The target is a crAss001_48 related protein from Limosilactobacillus, and the sequence shown may be only one domain of it. The binder is a nanobody, a single antibody domain that reaches its target mainly through three loops, CDR1, CDR2 and CDR3.

Target sequence: MPIHETLNKFITGIKSGKYQLVASEFSDSQGSLEFNFTVDVLSRADLLERLKKEYQDLTNWCDRLVDFVLTSEFGRLSPEERDVLFNQYDAMSVYQKILRKRIEMTRKRLNEE

Starting nanobody: EVQLVESGGGLVQAGGSLRLSCAASGRTFGIIVMGWFRQAPGKERTFVARIDYENNKLYYADSVKGRFTISRDNAKNTVYLQMNSLKPEDTAIYYCAALQRLSIGKLAVYWGQGTQVTVSS

Predicted starting complex, target first:
């Protein structure tokens, strides 16, 4: 593989999040420049597990917010405070639906391997 | 605007069963959660059970798990609470609640008038 194609693949992987840069070294010795990069390659299985955990955590937060909205304490909040929590719940619900779809798509691609 | 009407409460002996109903009427489009709460004399209102309509997940208070079942009738905007193996500590006014999404970022909470459940020993 030509060097410029290797560099493009590396840069593209960093920008896309496929590679996570965990170390870099630069040295200048005897007229040579050395650049050493250590990256973690995020597998599709690793992505799936990260998405599942994020979805689970978000689901727990959504459940706790619904529980709170249905309490006497919520009813004692100002109208403005209640509206903010309603907006928060709605945003979290949309995010939850998106995460569910991303999990489904990632599973499907794993099955194609 | 949504109105909630509970029914099915009454007097029953310990070990008995009751089925509560909550009918939602009015502008019921956008209801995303319905549930049951109860208030014993001198106590705060506490959670009993709820159903989340989008994913059909069911939630129960620990004190009622295995004895109470929440369900819905899709055709009538009605939720039910089947209460089995009733105990004197289940005595309370049972309230229905609904959470409705009116638009993005705008929700409303509704409460019914309550129905009395009394469990005699």
């Amino acid at each position: 593989m030509p060097i410029h194609e290797t560099l493009n693949k590396f840069i593209t992987g960093i920008k896309s999040g496929k590679y996570q840069l965990v170390a870099s070294e630069f040295s200048d010795s005897q007229g040579s420049l050395e650049f050493n990069f250590t990256v973690d390659v995020l597998s599709r299985a690793d992505l799936l597990e990260r998405l599942k955990k994020e979805y689970q955590d978000l689901t727990n937060w959504c459940d706790r917010l619904v529980d709170f909205v249905l309490t006497s304490e919520f009813g004692r909040l100002s109208p403005e405070e209640r509206d903010v929590l309603f907006n928060q719940y709605d945003a979290m619900s949309v995010y939850q639906k998106i995460l569910r779809k991303r999990i489904e798509m990632t599973r499907k691609r794993l099955n194609e391997e | 605007e949504v109105q909630l009407v509970e029914s099915g409460g009454g007097l029953v002996q310990a070990g008995g069963s009751l089925r509560l109903s909550c009918a939602a009427s009015g502008r019921t489009f956008g209801i995303i959660v319905m549930g049951w709460f109860r208030q014993a004399p001198g106590k705060e209102r506490t959670f009993v059970a709820r159903i989340d309509y989008e994913n059909n997940k069911l939630y129960y208070a620990d004190s009622v798990k295995g004895r109470f079942t929440i369900s819905r009738d899709n055709a009538k905007n009605t939720v039910y609470l089947q209460m089995n193996s009733l105990k004197p500590e289940d005595t309370a006014i049972y309230y229905c609640a609904a959470l409705q999404r009116l638009s993005i970022g705008k929700l409303a909470v509704y409460w019914g008038q309550g129905t009395q459940v009394t469990v005699s020993s």

Residues are numbered sequentially along each chain as shown. The target site lies mostly on helices, with T59, D63, V66, D67 and V69 in one stretch, F86, N87, Y89 and D90 in another, and R100 further along; L70 sits in a loop. It is therefore a surface of greasy and aromatic patches bordered by several acids and one base. The structures and the binding outcomes described here all come from a structure prediction model, not from laboratory measurement. The starting nanobody has no reliably predicted placement on the target, so its contacts cannot be described. Each mutant is compared with the running best, which it replaces only by scoring above it.

The first mutant carries two substitutions in CDR3, G to D at position 105 and L to D at position 107. It scores below the starting design, which remains the running best. Neither binder has a dependable pose, so no contact explains the drop. One plausible reading is that two added negative charges suit a site already rich in aspartates poorly.

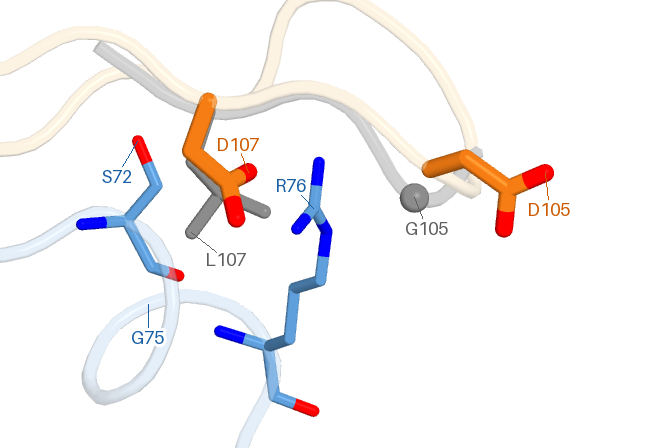
Close-up of G105D and L107D near target residues S72, G75 and R76, with the old side chains in gray, the new ones in orange, the target's residues in blue, and the old binder laid onto the new pose. In every panel, a dashed line is a polar contact in that particular model; some don't hold up in repeat predictions, and the text doesn't count them.

The next mutant pairs Y to F at position 59 in CDR2 with G to N at position 105 in CDR3. Predicted binding is essentially unchanged, and the starting design is kept. The first substitution removes a hydroxyl and the second adds a small polar side chain. With no trustworthy pose before or after, the contacts cannot say whether either matters or whether two effects cancel.

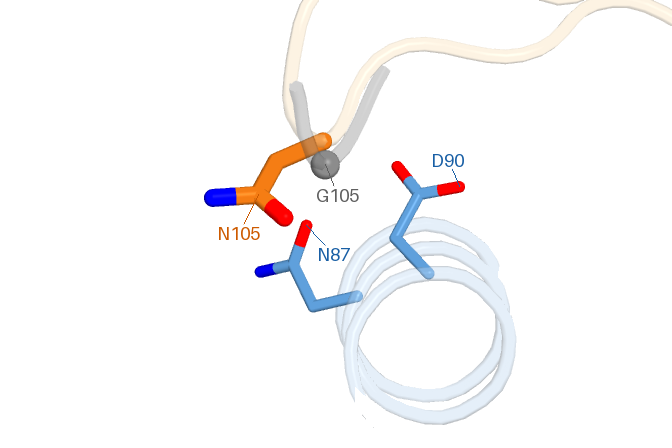
Close-up of G105N, with target residues N87 and D90.

Now I becomes E at position 32 in CDR1, and R becomes P at position 50 in CDR2. This double mutant underperforms the running best in silico and is not carried forward. The pair adds a negative charge and removes a positive one, an unfavorable direction beside an acidic surface. That is only an inference, since no confident placement supports it, and the two effects cannot be separated.

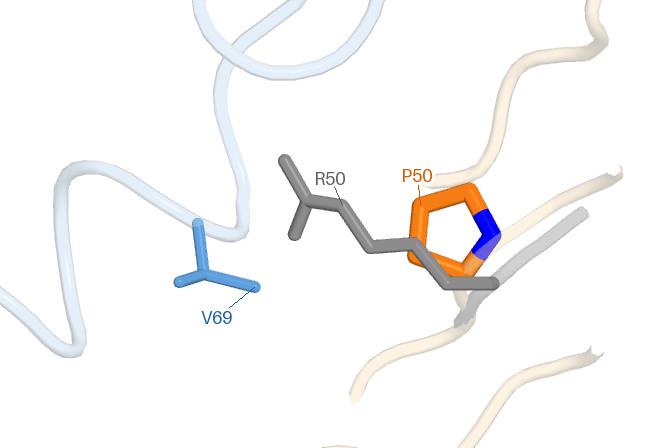
Close-up of R50P near target residue V69, with the old binder laid onto the new pose.

A single substitution follows in CDR2, D to T at position 52. The mutant scores level with the starting design, which stays in place. Threonine is uncharged where aspartate is negative, yet the change brings no clear gain or loss. The interface is still not modelled with confidence, so the reason remains open.

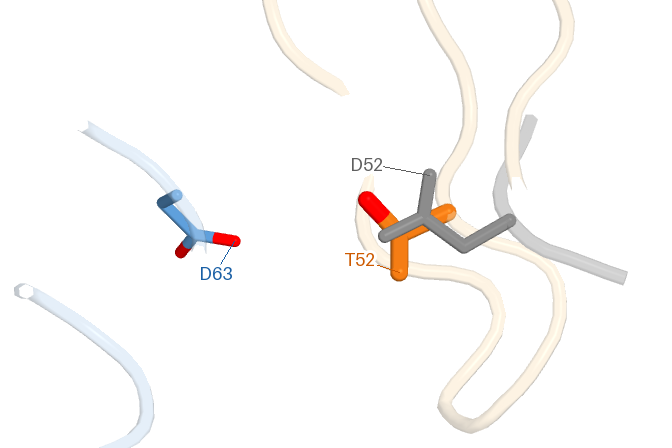
Close-up of D52T, with target residue D63.

Two basic residues are replaced together: K to Y at position 57 in CDR2 and R to N at position 101 in CDR3. The mutant is predicted to weaken binding, and the starting design is retained. Both substitutions remove positive charge, which could cost attraction to the target's acids. No reliable contacts are available to confirm this or to divide the loss between them.

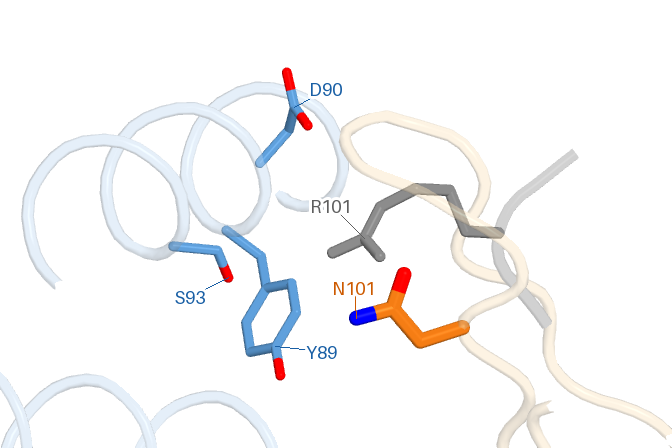
Close-up of R101N, with target residues Y89, D90 and S93.

The following mutant joins D to Y at position 52 in CDR2 with L to F at position 107 in CDR3. It outperforms the starting design in silico and becomes the running best. A pose can now be described: binder Y52 hydrogen-bonds to target D63, while binder F107 packs against target F86, Y89 and D90. Aromatic side chains plausibly suit this mixed surface, but the pair shares the credit.

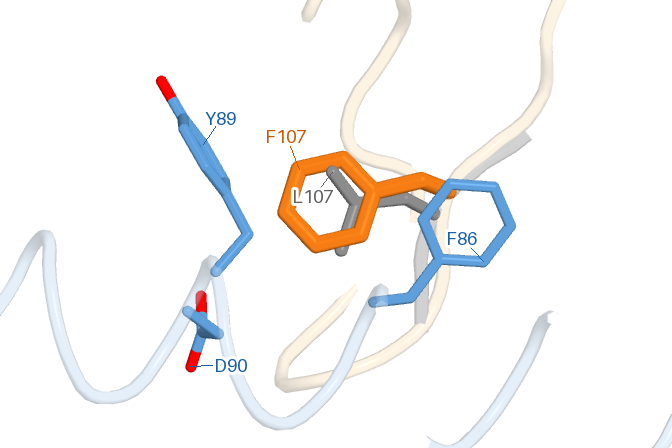
Close-up of L107F, with target residues F86, Y89 and D90.

On this new background, R to G at position 50 is combined with K to Y at position 57, both in CDR2. Predicted binding is sharply reduced, so the mutant is dropped. In the running best, R50 forms a salt bridge with target D67, whereas K57 only grazes T59. The mutant has no dependable pose. Loss of the charged side chain at position 50 is a likely contributor, though the double change does not isolate it.

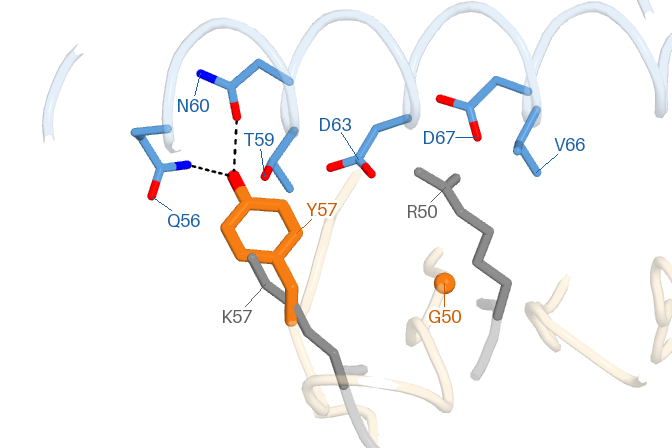
Close-up of R50G and K57Y, with target residues Q56, T59, N60, D63, V66 and D67.

At position 54 in CDR2, E is replaced by D. The mutant scores about the same as the running best, which is kept. E54 forms a salt bridge with target R100; the shorter aspartate keeps the charge but makes no lasting contact. The unchanged outcome suggests that this salt bridge adds little to the predicted binding.

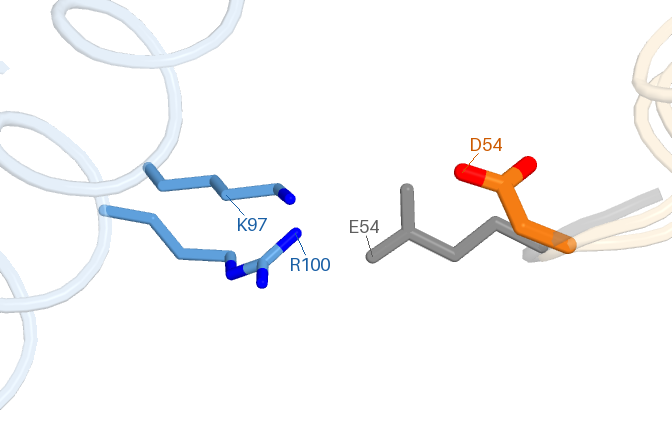
Close-up of E54D, with target residues K97 and R100.

Position 50 is changed again, this time from R to K. This mutant scores far above its predecessor and becomes the running best. R50 has a salt bridge with target D67 alone; K50 has salt bridges with both D63 and D67, and the neighboring Y52 now also packs on D63. Positive charge is retained, so the gain may reflect how well lysine's different shape lets it serve both acids.

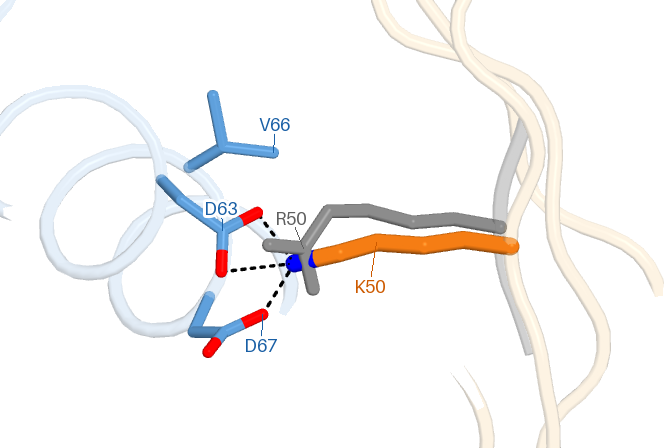
Close-up of R50K, with target residues D63, V66 and D67.

In CDR3, S is exchanged for G at position 103. The outcome is predicted to be much the same, and the K50 design remains the running best. Neither residue makes a lasting contact with the target, which fits the lack of a clear effect.

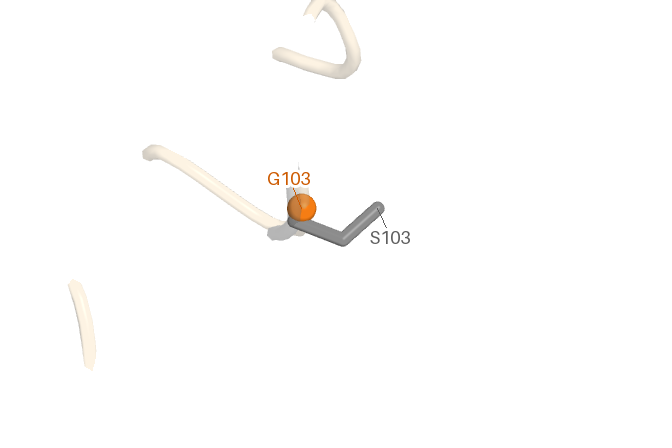
Close-up of S103G, where no target residue is close enough to be drawn.

Next come Y to R at position 52 in CDR2 and G to H at position 105 in CDR3. The double mutant falls far below the running best and is set aside. Before the change, Y52 hydrogen-bonds to target D63 and packs on D63 and V66, while G105 makes only slight contact with F86, N87 and D90. Afterward no confident pose remains. Losing the aromatic ring at position 52 may matter, but the histidine could contribute too.

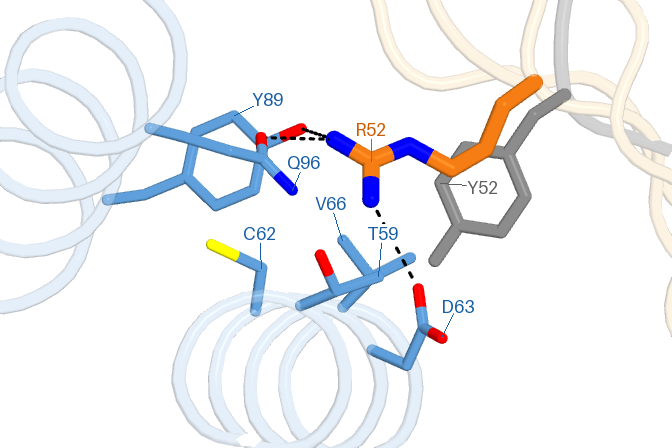
Close-up of Y52R, with target residues T59, C62, D63, V66, Y89 and Q96.

Position 52 is then changed alone, from Y to K. Predicted binding again drops by a large margin, leaving the running best in place. K52 gains a salt bridge with target D63 but loses tyrosine's packing on D63 and V66. Nearby, K50 gives up its own salt bridge with D63 for a hydrogen bond to that residue's backbone. V33 now packs on V66, and Y59 hydrogen-bonds to D63, yet these gains do not rescue the score. A positive charge appears to be a poor substitute for the aromatic ring here.

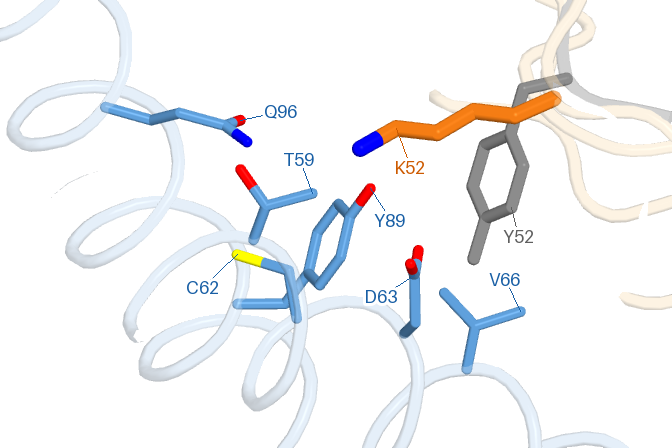
Close-up of Y52K, with target residues T59, C62, D63, V66, Y89 and Q96.

The CDR3 glycine at position 105 is replaced by K. In silico, the mutant performs on a par with the running best, which is not displaced. Where G105 lightly touches target F86, N87 and D90, K105 packs on N87. It forms no salt bridge with D90, which may be why the added charge brings no clear benefit.

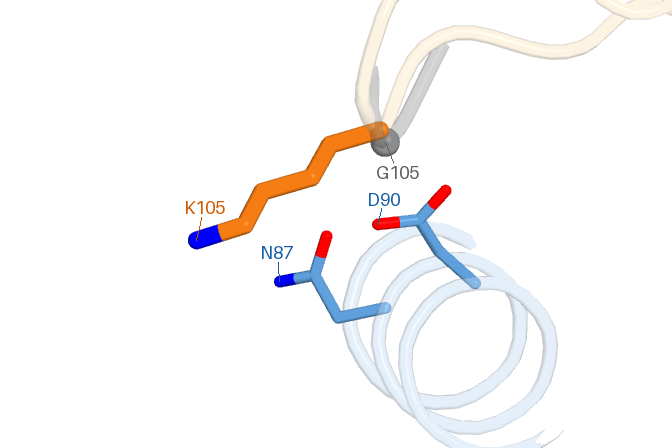
Close-up of G105K, with target residues N87 and D90.

Two substitutions now come together, E to D at position 54 in CDR2 and F to I at position 107 in CDR3. The mutant scores below the running best and is not adopted. D54 again lacks the salt bridge with target R100, and I107 keeps contact with F86 and Y89 but not D90. Binder L99 gains packing on V69 and L70 without making up the difference. Because E54D alone had little effect on an earlier background, loss of the aromatic ring at position 107 is the likelier cause, though not a proven one.

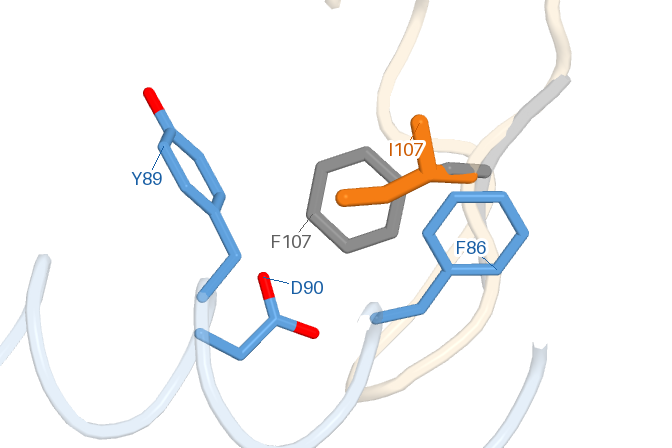
Close-up of F107I, with target residues F86, Y89 and D90.

The next pair is Y to T at position 52 in CDR2 and R to K at position 101 in CDR3. It is predicted to weaken binding severely, and the running best holds. T52 makes no lasting contact, so tyrosine's hydrogen bond to D63 and its packing on D63 and V66 disappear. K101 preserves the salt bridge that R101 makes with target D90. As in the Y52K mutant, V33 and Y59 gain contacts while K50 exchanges its D63 salt bridge for a backbone hydrogen bond. Losing the large aromatic side chain is a reasonable explanation, but a cost from K101 cannot be excluded.

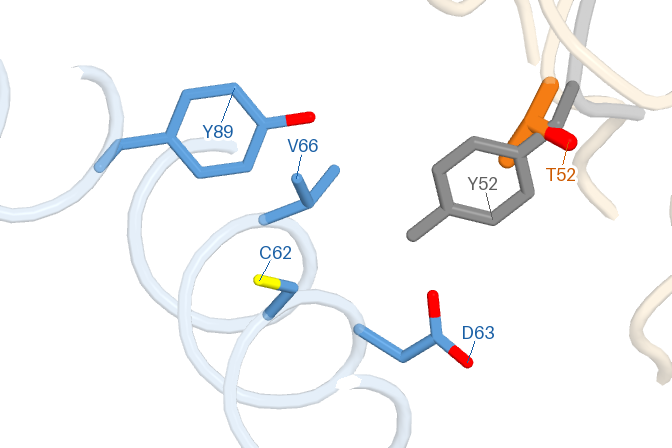
Close-up of Y52T, with target residues C62, D63, V66 and Y89.

Position 101 is next tested by itself, with R changed to T. The mutant scores far below the running best, which is unchanged. R101 forms a salt bridge with target D90; uncharged T101 makes no lasting contact. Since this is the only substitution, the large predicted loss can be assigned to it, and the missing charge pairing is the simplest explanation.

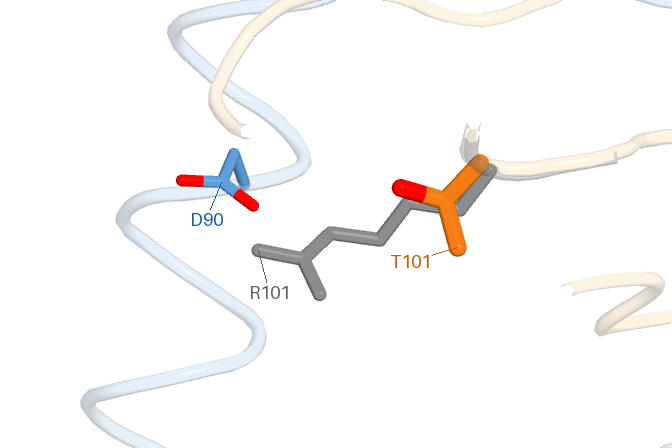
Close-up of R101T, with target residue D90.

Two CDR3 substitutions follow: S to G at position 103 and F to Y at position 107. Together they are predicted to strengthen binding, and this mutant becomes the running best. Y107 keeps the packing of F107 on target F86, Y89 and D90 and adds a hydrogen bond to D90. G103 only brushes D90. The added hydroxyl plausibly accounts for the gain, especially as S103G alone made little difference, but the two were not separated on this background.

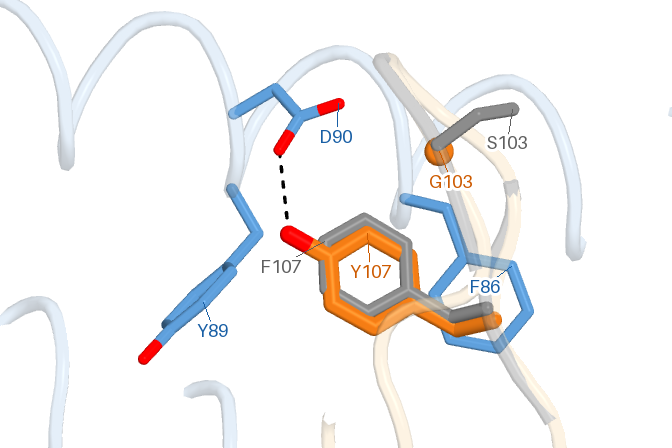
Close-up of S103G and F107Y, with target residues F86, Y89 and D90.

In CDR2, Y becomes M at position 53 and N becomes D at position 55. The predicted outcome is nearly identical to that of the running best, which is retained. None of the old or new side chains makes a lasting contact with the target, so the small effect is unsurprising.

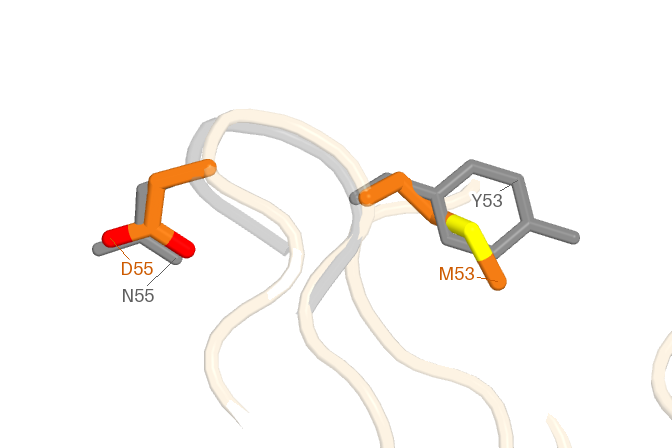
Close-up of Y53M and N55D, where no target residue is close enough to be drawn.

Finally, G is changed to R at position 105 in CDR3. Predicted binding is about unchanged, so the mutant does not replace the running best. In that design, the backbone of G105 hydrogen-bonds to target D90; R105 instead packs on N87 and D90, while I32 in CDR1 loses its packing on Y89. New contacts may offset lost ones, leaving no clear advantage.

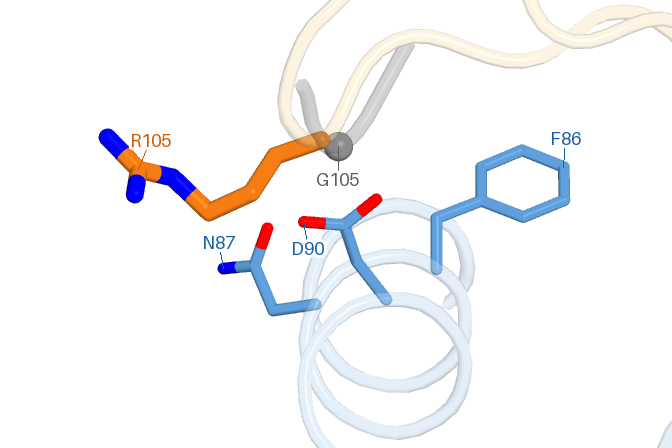
Close-up of G105R, with target residues F86, N87 and D90.

The overall best is therefore the mutant that brought in G103 and Y107, which also carries K50 and Y52. It scores far above the starting design, and its modelled interface has moderate confidence.

Final nanobody: EVQLVESGGGLVQAGGSLRLSCAASGRTFGIIVMGWFRQAPGKERTFVAKIYYENNKLYYADSVKGRFTISRDNAKNTVYLQMNSLKPEDTAIYYCAALQRLGIGKYAVYWGQGTQVTVSS

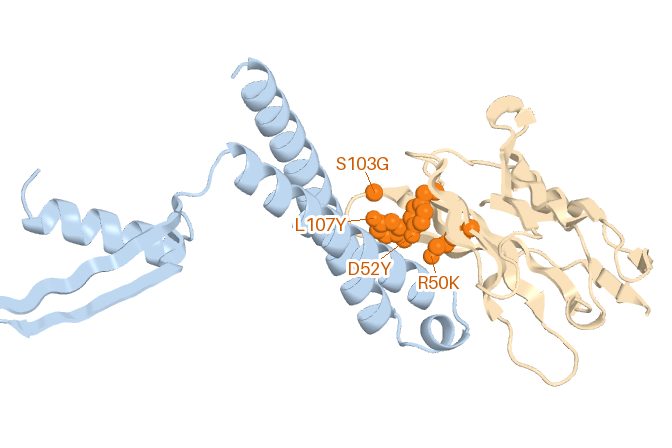
The whole final complex, with the target in pale blue, the binder in pale orange, and the side chains that differ from the start shown as orange spheres.

For this target, the predictions favor a binder that matches acids with well-placed positive charge and covers the greasy patches with aromatic rings. At position 50, a basic side chain is favored, and lysine, reaching D63 and D67, scores well above arginine. Glycine and proline there appear only in weaker double mutants. At position 101, arginine paired with D90 is the supported choice: threonine alone is costly, while asparagine and lysine were tried only alongside other changes.

Position 52 favors tyrosine, which combines a hydrogen bond to D63 with packing on D63 and V66. Once that interface is in place, lysine alone brings a large predicted loss, and arginine and threonine do so in pairs. Position 107 favors an aromatic residue against F86, Y89 and D90. Tyrosine looks better than phenylalanine, with some doubt because S103G came with it; isoleucine and aspartate appear only in lower-scoring pairs.

Other positions are more forgiving. Lysine or arginine at position 105 brings no clear gain over glycine, and asparagine made little difference in an early pair; aspartate and histidine there remain unresolved. The salt bridge from E54 to R100 seems dispensable, and positions 53, 55 and 103 tolerate the changes tried. I32 packs on Y89 in the final design, but its replacement by glutamate was never tested alone. K57 likewise changed only within weaker pairs, so its role is uncertain. The main things to avoid are losing the positive charge at position 101 and trading the tyrosine at position 52 for a charge alone. Adding acids to the binder where it faces D63, D67 and D90 also looks unwise, though that evidence comes only from paired substitutions.